Substitutions in a minibinder against an archaeal DUF433 domain-containing protein

Target, the DUF433 domain-containing protein: MNVKELITIDPDVCFGKPHIKGTRIKVSFILELVSSGWTIKQILQEYNHLYREQVIACLIYAGHVVDIYEGKVEISNEI

Starting minibinder: SDQETYEFLADKARSAAKLIKRLAPDDPKVVNYVNDLEKELEKVENSDDTTEEKIVKAIIIVIKLLKALRKVLAALAQ

Computed backbone of the complex, before any changes:
Amino acid sequence: MNVKELITIDPDVCFGKPHIKGTRIKVSFILELVSSGWTIKQILQEYNHLYREQVIACLIYAGHVVDIYEGKVEISNEI
Amino acid sequence: SDQETYEFLADKARSAAKLIKRLAPDDPKVVNYVNDLEKELEKVENSDDTTEEKIVKAIIIVIKLLKALRKVLAALAQ
Repeated sequence: MNVKELITIDPDVCFGKPHIKGTRIKVSFILELVSSGWTIKQILQEYNHLYREQVIACLIYAGHVVDIYEGKVEISNEI
Repeated sequence: SDQETYEFLADKARSAAKLIKRLAPDDPKVVNYVNDLEKELEKVENSDDTTEEKIVKAIIIVIKLLKALRKVLAALAQ
């Protein structure tokens, strides 16, 4: 799975927030559904224009945010 | 694969937990919260849940840890 092929940032879409390419569905929206107790199956049933790989890509994208914060802290600690 | 996705998310949860404790080692509320989330992740890993169910539980833990991390970083920037 290639997250960069499925998730994009476009300043004219979703106020420049990460979203599923070809849709107006934000990564943060998918994360809110999962945090509220939705399963992947329930998401795909309700948003049946989405593919499983698009939903999984949102979850992987969130995991990569940890890497961004780790990089910021390491730069700040190196003088 | 689903197993690779789970392992990635679990690894990032552990990384975020370690980072928070490194940034706020003297805040017992934060440290205890993070330790509790690490215990939850261990329960997920050792459960008989399907891998897809483990993915969902792991990302919820990652999201909670990211929220805690953002709060700690904001406090340090003050």

However plausible they seem, the structures and binding effects described here are all computed predictions, not measurements.

1. What does I60->V, in the binder's third helix, do to the starting design? Prediction: The design is predicted to bind better and becomes the working design. Isoleucine rests against target V34, whereas the smaller valine only grazes V34 and S35. Lighter contact does not by itself explain a gain, though isoleucine may fit this spot awkwardly.

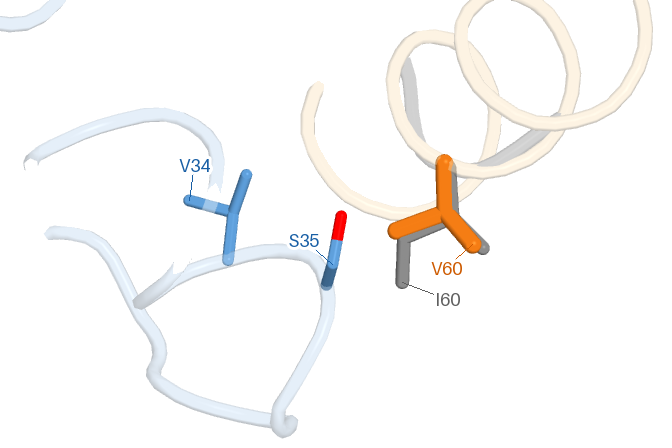
Binder I60->V beside target V34 and S35, with the old side chain in gray, the new one in orange and target residues in blue. Each close-up shows one of several predicted models, with close polar atoms joined by dashes; the text goes by what most predictions agree on, which may be fewer bonds.

2. How does the working design respond to D2->S/R22->L, both in the first helix? Prediction: By the model, it is far less likely to bind, and the pair is dropped. Binder D2 forms a salt bridge with target R52, while binder R22 lightly brushes target V73 and N77. The new design cannot be placed reliably, so its contacts are unknown. Losing the charge that pairs with R52 is a plausible cause, but neither substitution is tested alone.

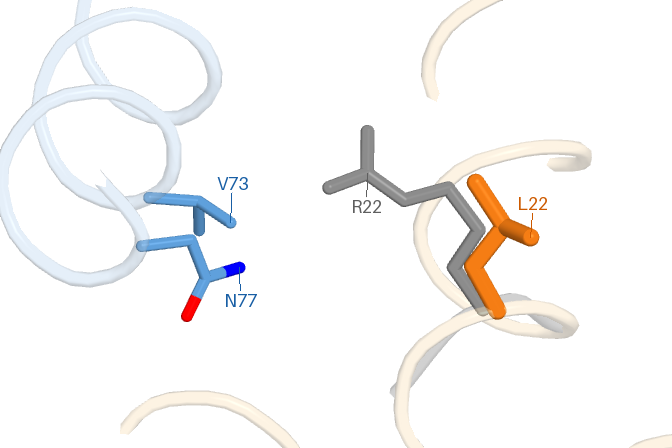
Binder R22->L, overlaid on the working design's pose, near target V73 and N77.

3. What follows from L69->F in the third helix? Prediction: Binding is predicted to be much worse, so leucine stays. Leucine lies against target Y69. Phenylalanine keeps that contact and reaches target V73, but binder L73 loses its own hold on Y69. The larger ring may gain its extra reach by disturbing a neighbour's packing.

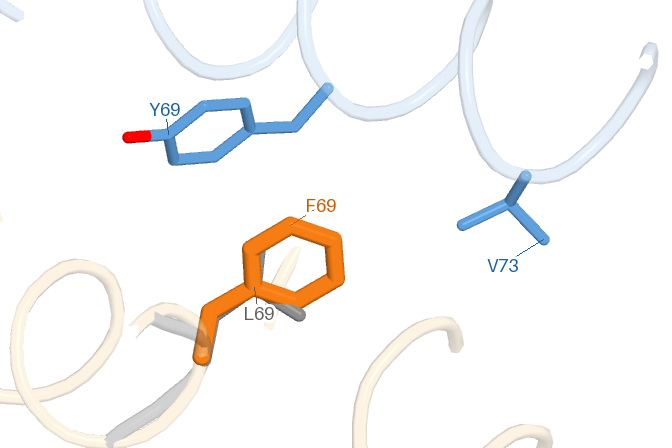
Binder L69->F with target Y69 and V73.

4. What happens with F8->I/R70->K, in the first and third helices? Prediction: This design is much less likely to bind, by the model, and is set aside. The ring of binder F8 spans target I60, G63 and H64, while isoleucine only skims H64. Lysine at binder position 70 meets target Y69 more faintly than arginine does, and binder K12 stops packing against target D67. Since glycine has no side chain, G63 probably leaves a hollow that a ring covers well, although either substitution could contribute to the loss.

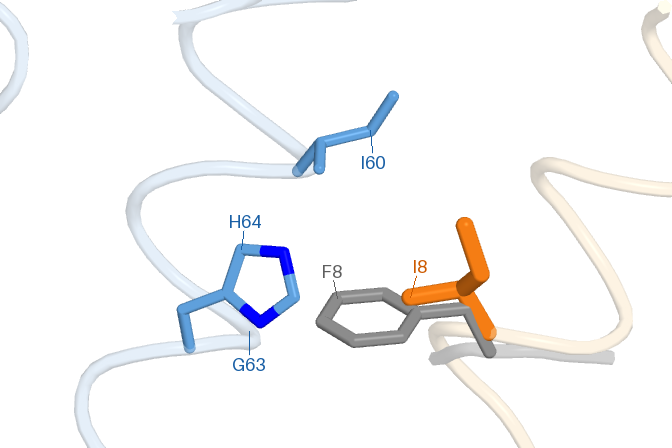
Binder F8->I with target I60, G63 and H64.

5. How does V60->Q/R70->I, within the third helix, fare? Prediction: It is predicted to bind better and takes over as the working design. Where valine only grazes the target, binder Q60 lies against target V34 and hydrogen-bonds to its backbone. Binder I70 contacts target Y69 as arginine did, though binder L66 loses touch with that ring. Glutamine's flexible arm and amide tip seem suited to reaching an available backbone group, but the gain belongs to the pair.

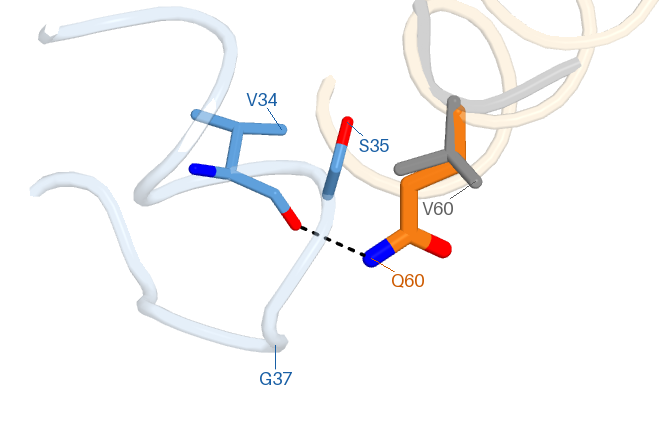
Binder V60->Q with target V34, S35 and G37.

6. What comes of I59->A/I70->R, which shortens one third-helix side chain and restores the original arginine at another? Prediction: The model makes this design more likely to bind, and it becomes the working design, carrying A59, Q60 and R70. Binder I59 touches target V34 and L59, while alanine keeps only L59. Binder position 70 stays against target Y69. Nearby, binder V62 and L66 both gain contact with target A62, and L66 regains Y69. A smaller side chain may let the helix settle closer, though the returning arginine could also be responsible.

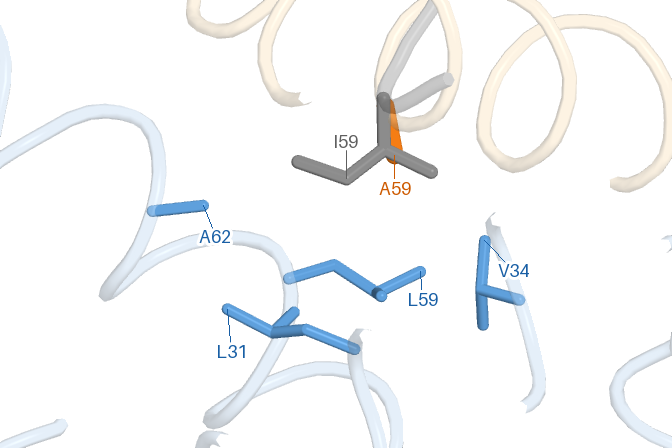
Binder I59->A with target L31, V34, L59 and A62.

7. What is the effect of K12->V in the first helix? Prediction: The design is predicted to bind far worse, and lysine is retained. Binder K12 runs along target G63, V66 and D67 and forms a salt bridge with D67. Valine preserves the contacts with G63 and V66 but has neither the length nor the charge to engage D67. As the only substitution here, it points to that interaction as an important one.

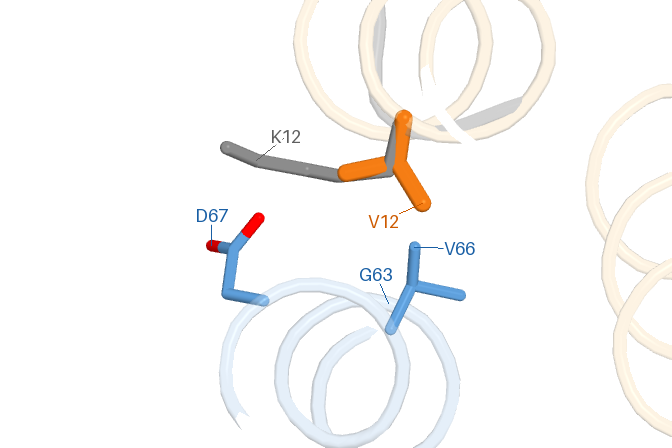
Binder K12->V with target G63, V66 and D67.

8. What does R70->K do on its own? Prediction: The design is about as likely to bind as before, by the model, so the working design keeps arginine. Binder R70 leans on target Y69, which lysine scarcely reaches, suggesting that close contact here matters little. It also implicates F8->I in the loss in design 4, although the surrounding sequence has since changed.

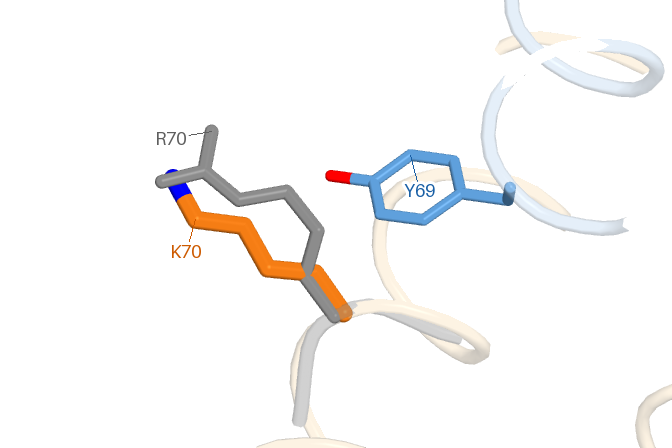
Binder R70->K with target Y69.

9. How do the adjacent first-helix substitutions F8->I/L9->I turn out? Prediction: Far worse binding is predicted, and neither is kept. Binder I8 makes only glancing contact with target I60, giving up the ring's coverage of G63 and H64. Binder I9 retains leucine's contact with target L59 and adds I60, while binder L66 loses target A62. Both designs containing I8 do badly, which supports a need for the ring without clearing I9.

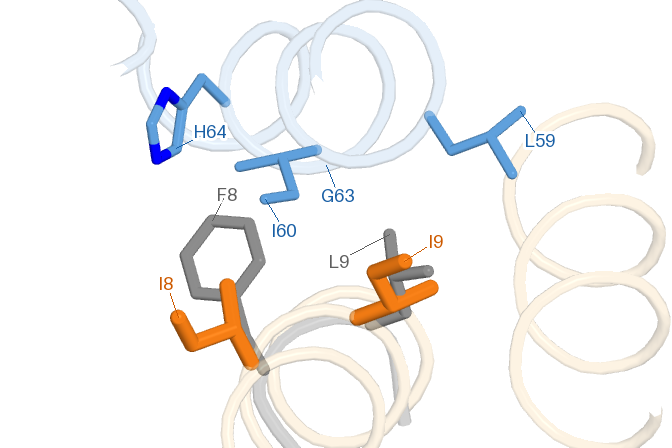
Binder F8->I/L9->I with target L59, I60, G63 and H64.

10. What about E52->L/L73->M, at opposite ends of the third helix? Prediction: Predicted binding is essentially unchanged, and the working design stands. Binder L52 still sits against target I40 but cannot make glutamate's salt bridge to target R52. Binder M73 keeps leucine's contact with target Y69 and adds V73. Either both changes are minor, or a loss at one end offsets a gain at the other.

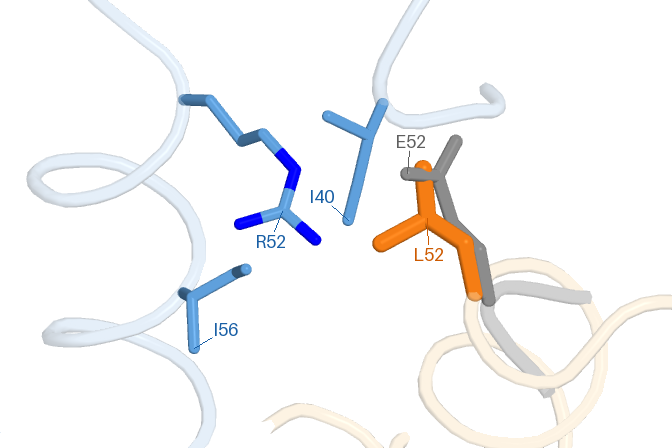
Binder E52->L with target I40, R52 and I56.

11. Where does K12->I/A59->L lead? Prediction: The model rates the design far less likely to bind, and it is discarded. No dependable bound arrangement emerges, so only the old contacts offer clues. Isoleucine cannot reproduce the salt bridge from binder K12 to target D67, and leucine adds bulk where binder A59 meets target L59. Design 7 suggests that losing lysine could be enough, leaving the cost of the leucine uncertain.

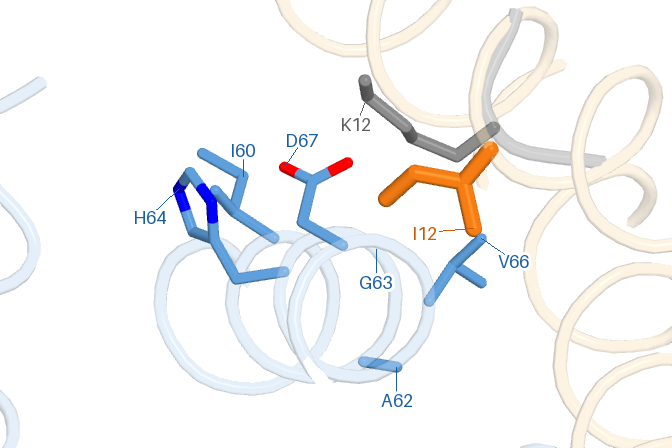
Binder K12->I, overlaid on the working design's pose, near target G63, H64, V66 and D67.

12. What does L23->M, at the end of the first helix, do? Prediction: The design is predicted to bind about equally well, and leucine remains. Both side chains rest on target V73, so either flexible hydrophobic residue seems adequate. Binder L66 loses contact with target A62 at no evident cost.

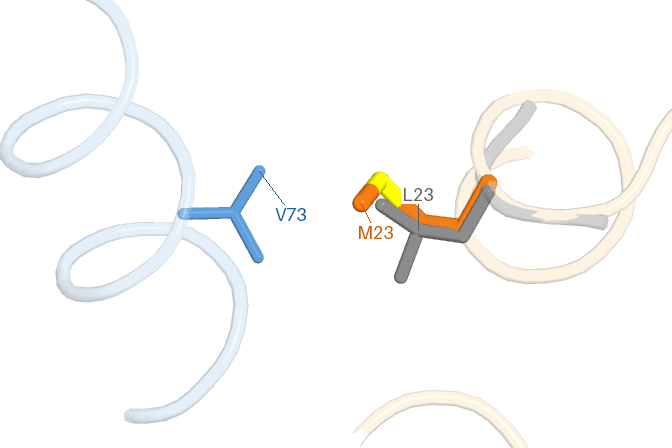
Binder L23->M with target V73.

13. How does R22->K/V62->I, in the first and third helices, compare with the working design? Prediction: By the model, it is about as likely to bind, and it is not adopted. Binder R22 forms a salt bridge with target E74 in the working design, whereas lysine finds no lasting partner. Binder I62 touches target A62 as valine does, while binder L66 loses that contact. The bridge to E74 appears dispensable, unless isoleucine compensates for it.

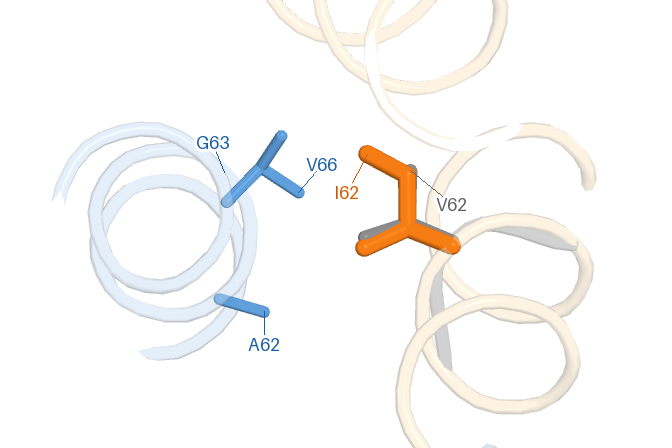
Binder V62->I with target A62, G63 and V66.

14. What results from T5->I/V62->I? Prediction: Binding is predicted to stay about level, so neither substitution carries forward. In the first helix, binder T5 contacts target I60, and isoleucine extends this to target I56. Binder I62 again keeps target A62 as binder L66 loses it, and binder R70 gains a hydrogen bond to target Y69. The added contacts bring no clear net benefit.

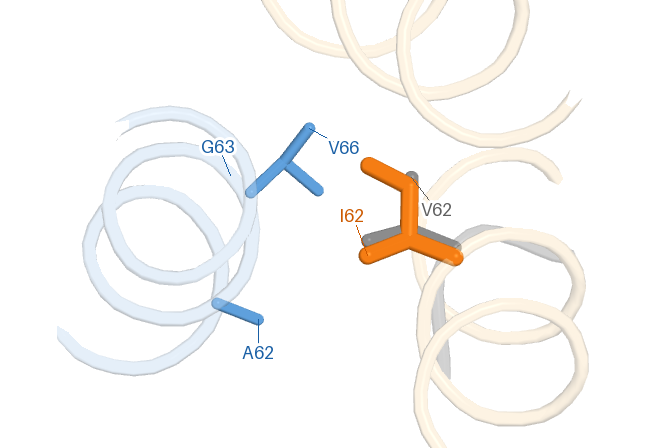
Binder V62->I beside target A62, G63 and V66.

15. What happens with I63->L in the third helix? Prediction: The modelled likelihood of binding hardly moves, and isoleucine stays. Binder I63 lies against target L31 and S35. Leucine retains only L31, and binder L66 loses target A62. Hydrophobic contact with L31, which both isomers supply, may be what this position mainly needs.

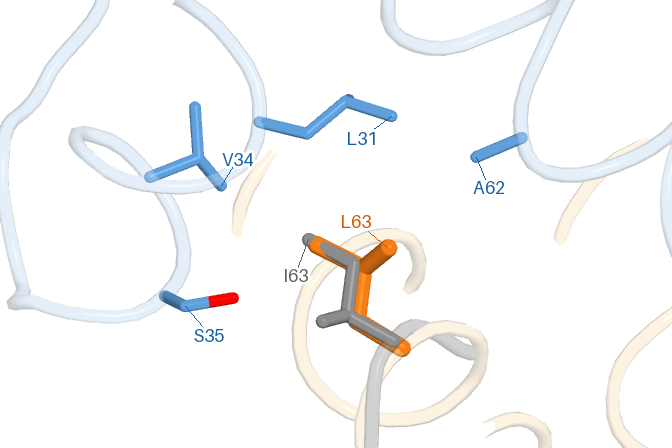
Binder I63->L with target L31, V34, S35 and A62.

16. How does L9->H/A16->L, both in the first helix, fare? Prediction: This design is predicted to bind much worse and is dropped. Binder H9 keeps leucine's contact with target L59, hydrogen-bonds to its backbone and reaches target I60. Binder L16 touches target V66, as alanine does. Elsewhere, binder Q60 gains a hydrogen bond to the backbone of target S35, and binder K67 also bonds to S35. However, binder K12 no longer packs against target D67, binder R22 loses its bridge to target E74, and binder V62 leaves target A62. A polar ring on a hydrophobic patch, extra bulk at position 16, or both may shift the binder in a way that new hydrogen bonds cannot repay.

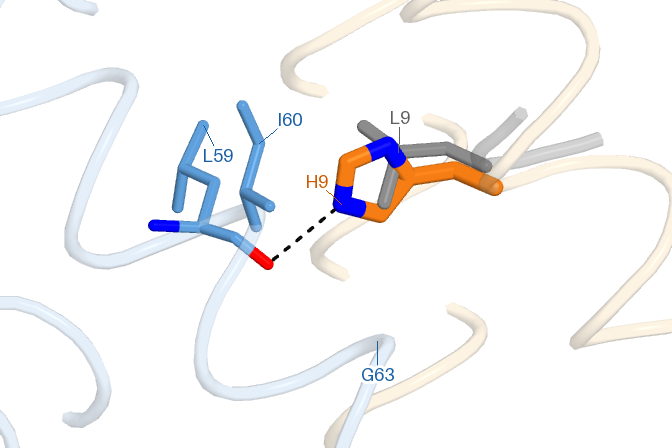
Binder L9->H with target L59, I60 and G63.

17. What is the effect of L73->I in the third helix? Prediction: The model finds the design roughly as likely to bind, and leucine is kept. Both residues sit against target Y69, whose ring apparently accepts either branching pattern at this position.

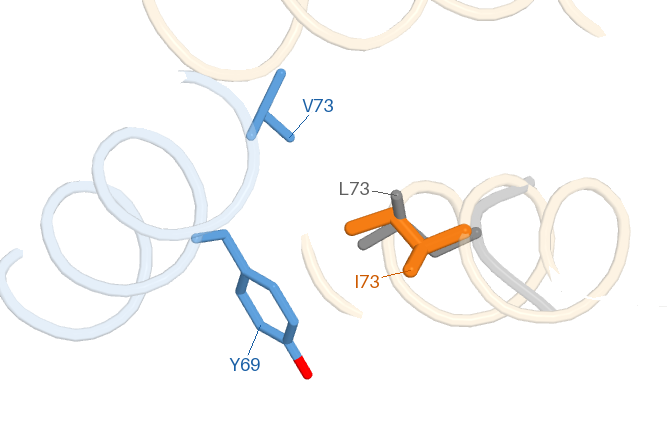
Binder L73->I with target Y69 and V73.

18. What comes of K12->L/A59->L? Prediction: Binding is predicted to be far worse, leaving the working design unchanged. The model cannot settle on a placement for this binder, so no new contacts can be described. Leucine at position 12 removes the charge that pairs with target D67, and leucine at position 59 may crowd target L59. Every hydrophobic replacement tried for binder K12 fares badly, whereas A59->L is never tested alone.

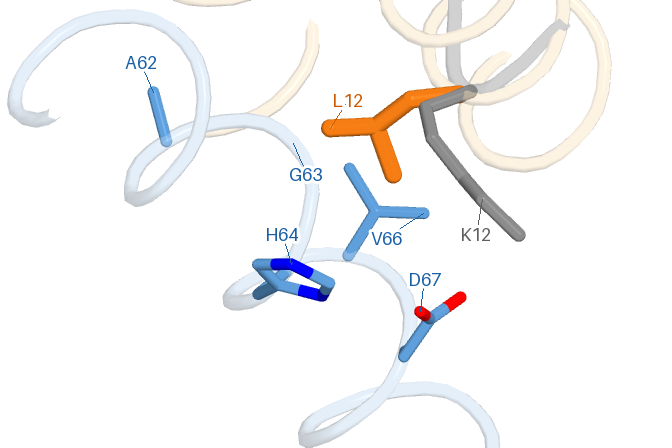
Binder K12->L, overlaid on the working design's pose, near target G63, H64, V66 and D67.

The best overall is design 6, which differs from the start by I59->A/I60->Q. It is predicted to bind far better than the starting design, and its interface is modelled with confidence.

Its sequence: SDQETYEFLADKARSAAKLIKRLAPDDPKVVNYVNDLEKELEKVENSDDTTEEKIVKAAQIVIKLLKALRKVLAALAQ

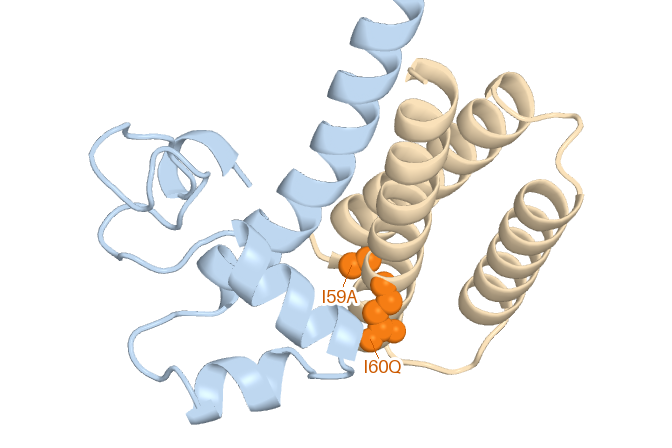
The whole final complex, with the target in pale blue, the binder in pale orange and the side chains of binder A59 and Q60 as orange spheres.

For this target, the predictions favor a binder whose first and third helices cover a largely hydrophobic surface, with polar groups at particular spots. In the first helix, the clearest preferences are a long, positive side chain at position 12 to pair with target D67 and an aromatic ring at position 8 across target I60, G63 and H64. Paired substitutions give less direct support for keeping binder L9 against target L59, a small A16 against target V66 and an acidic D2 near target R52.

In the third helix, the favored combination is a small residue at position 59 and a glutamine at position 60 that reaches the backbone of target V34. Aliphatic residues at binder positions 62, 63, 66, 69 and 73 cover target L31, A62, V65, V66 and Y69. Conservative substitutions at binder positions 22, 23, 62, 63, 70 and 73 leave predicted binding about the same. The predictions argue against a hydrophobic replacement for binder K12, isoleucine in place of F8, phenylalanine at position 69, and histidine at position 9 together with leucine at 16.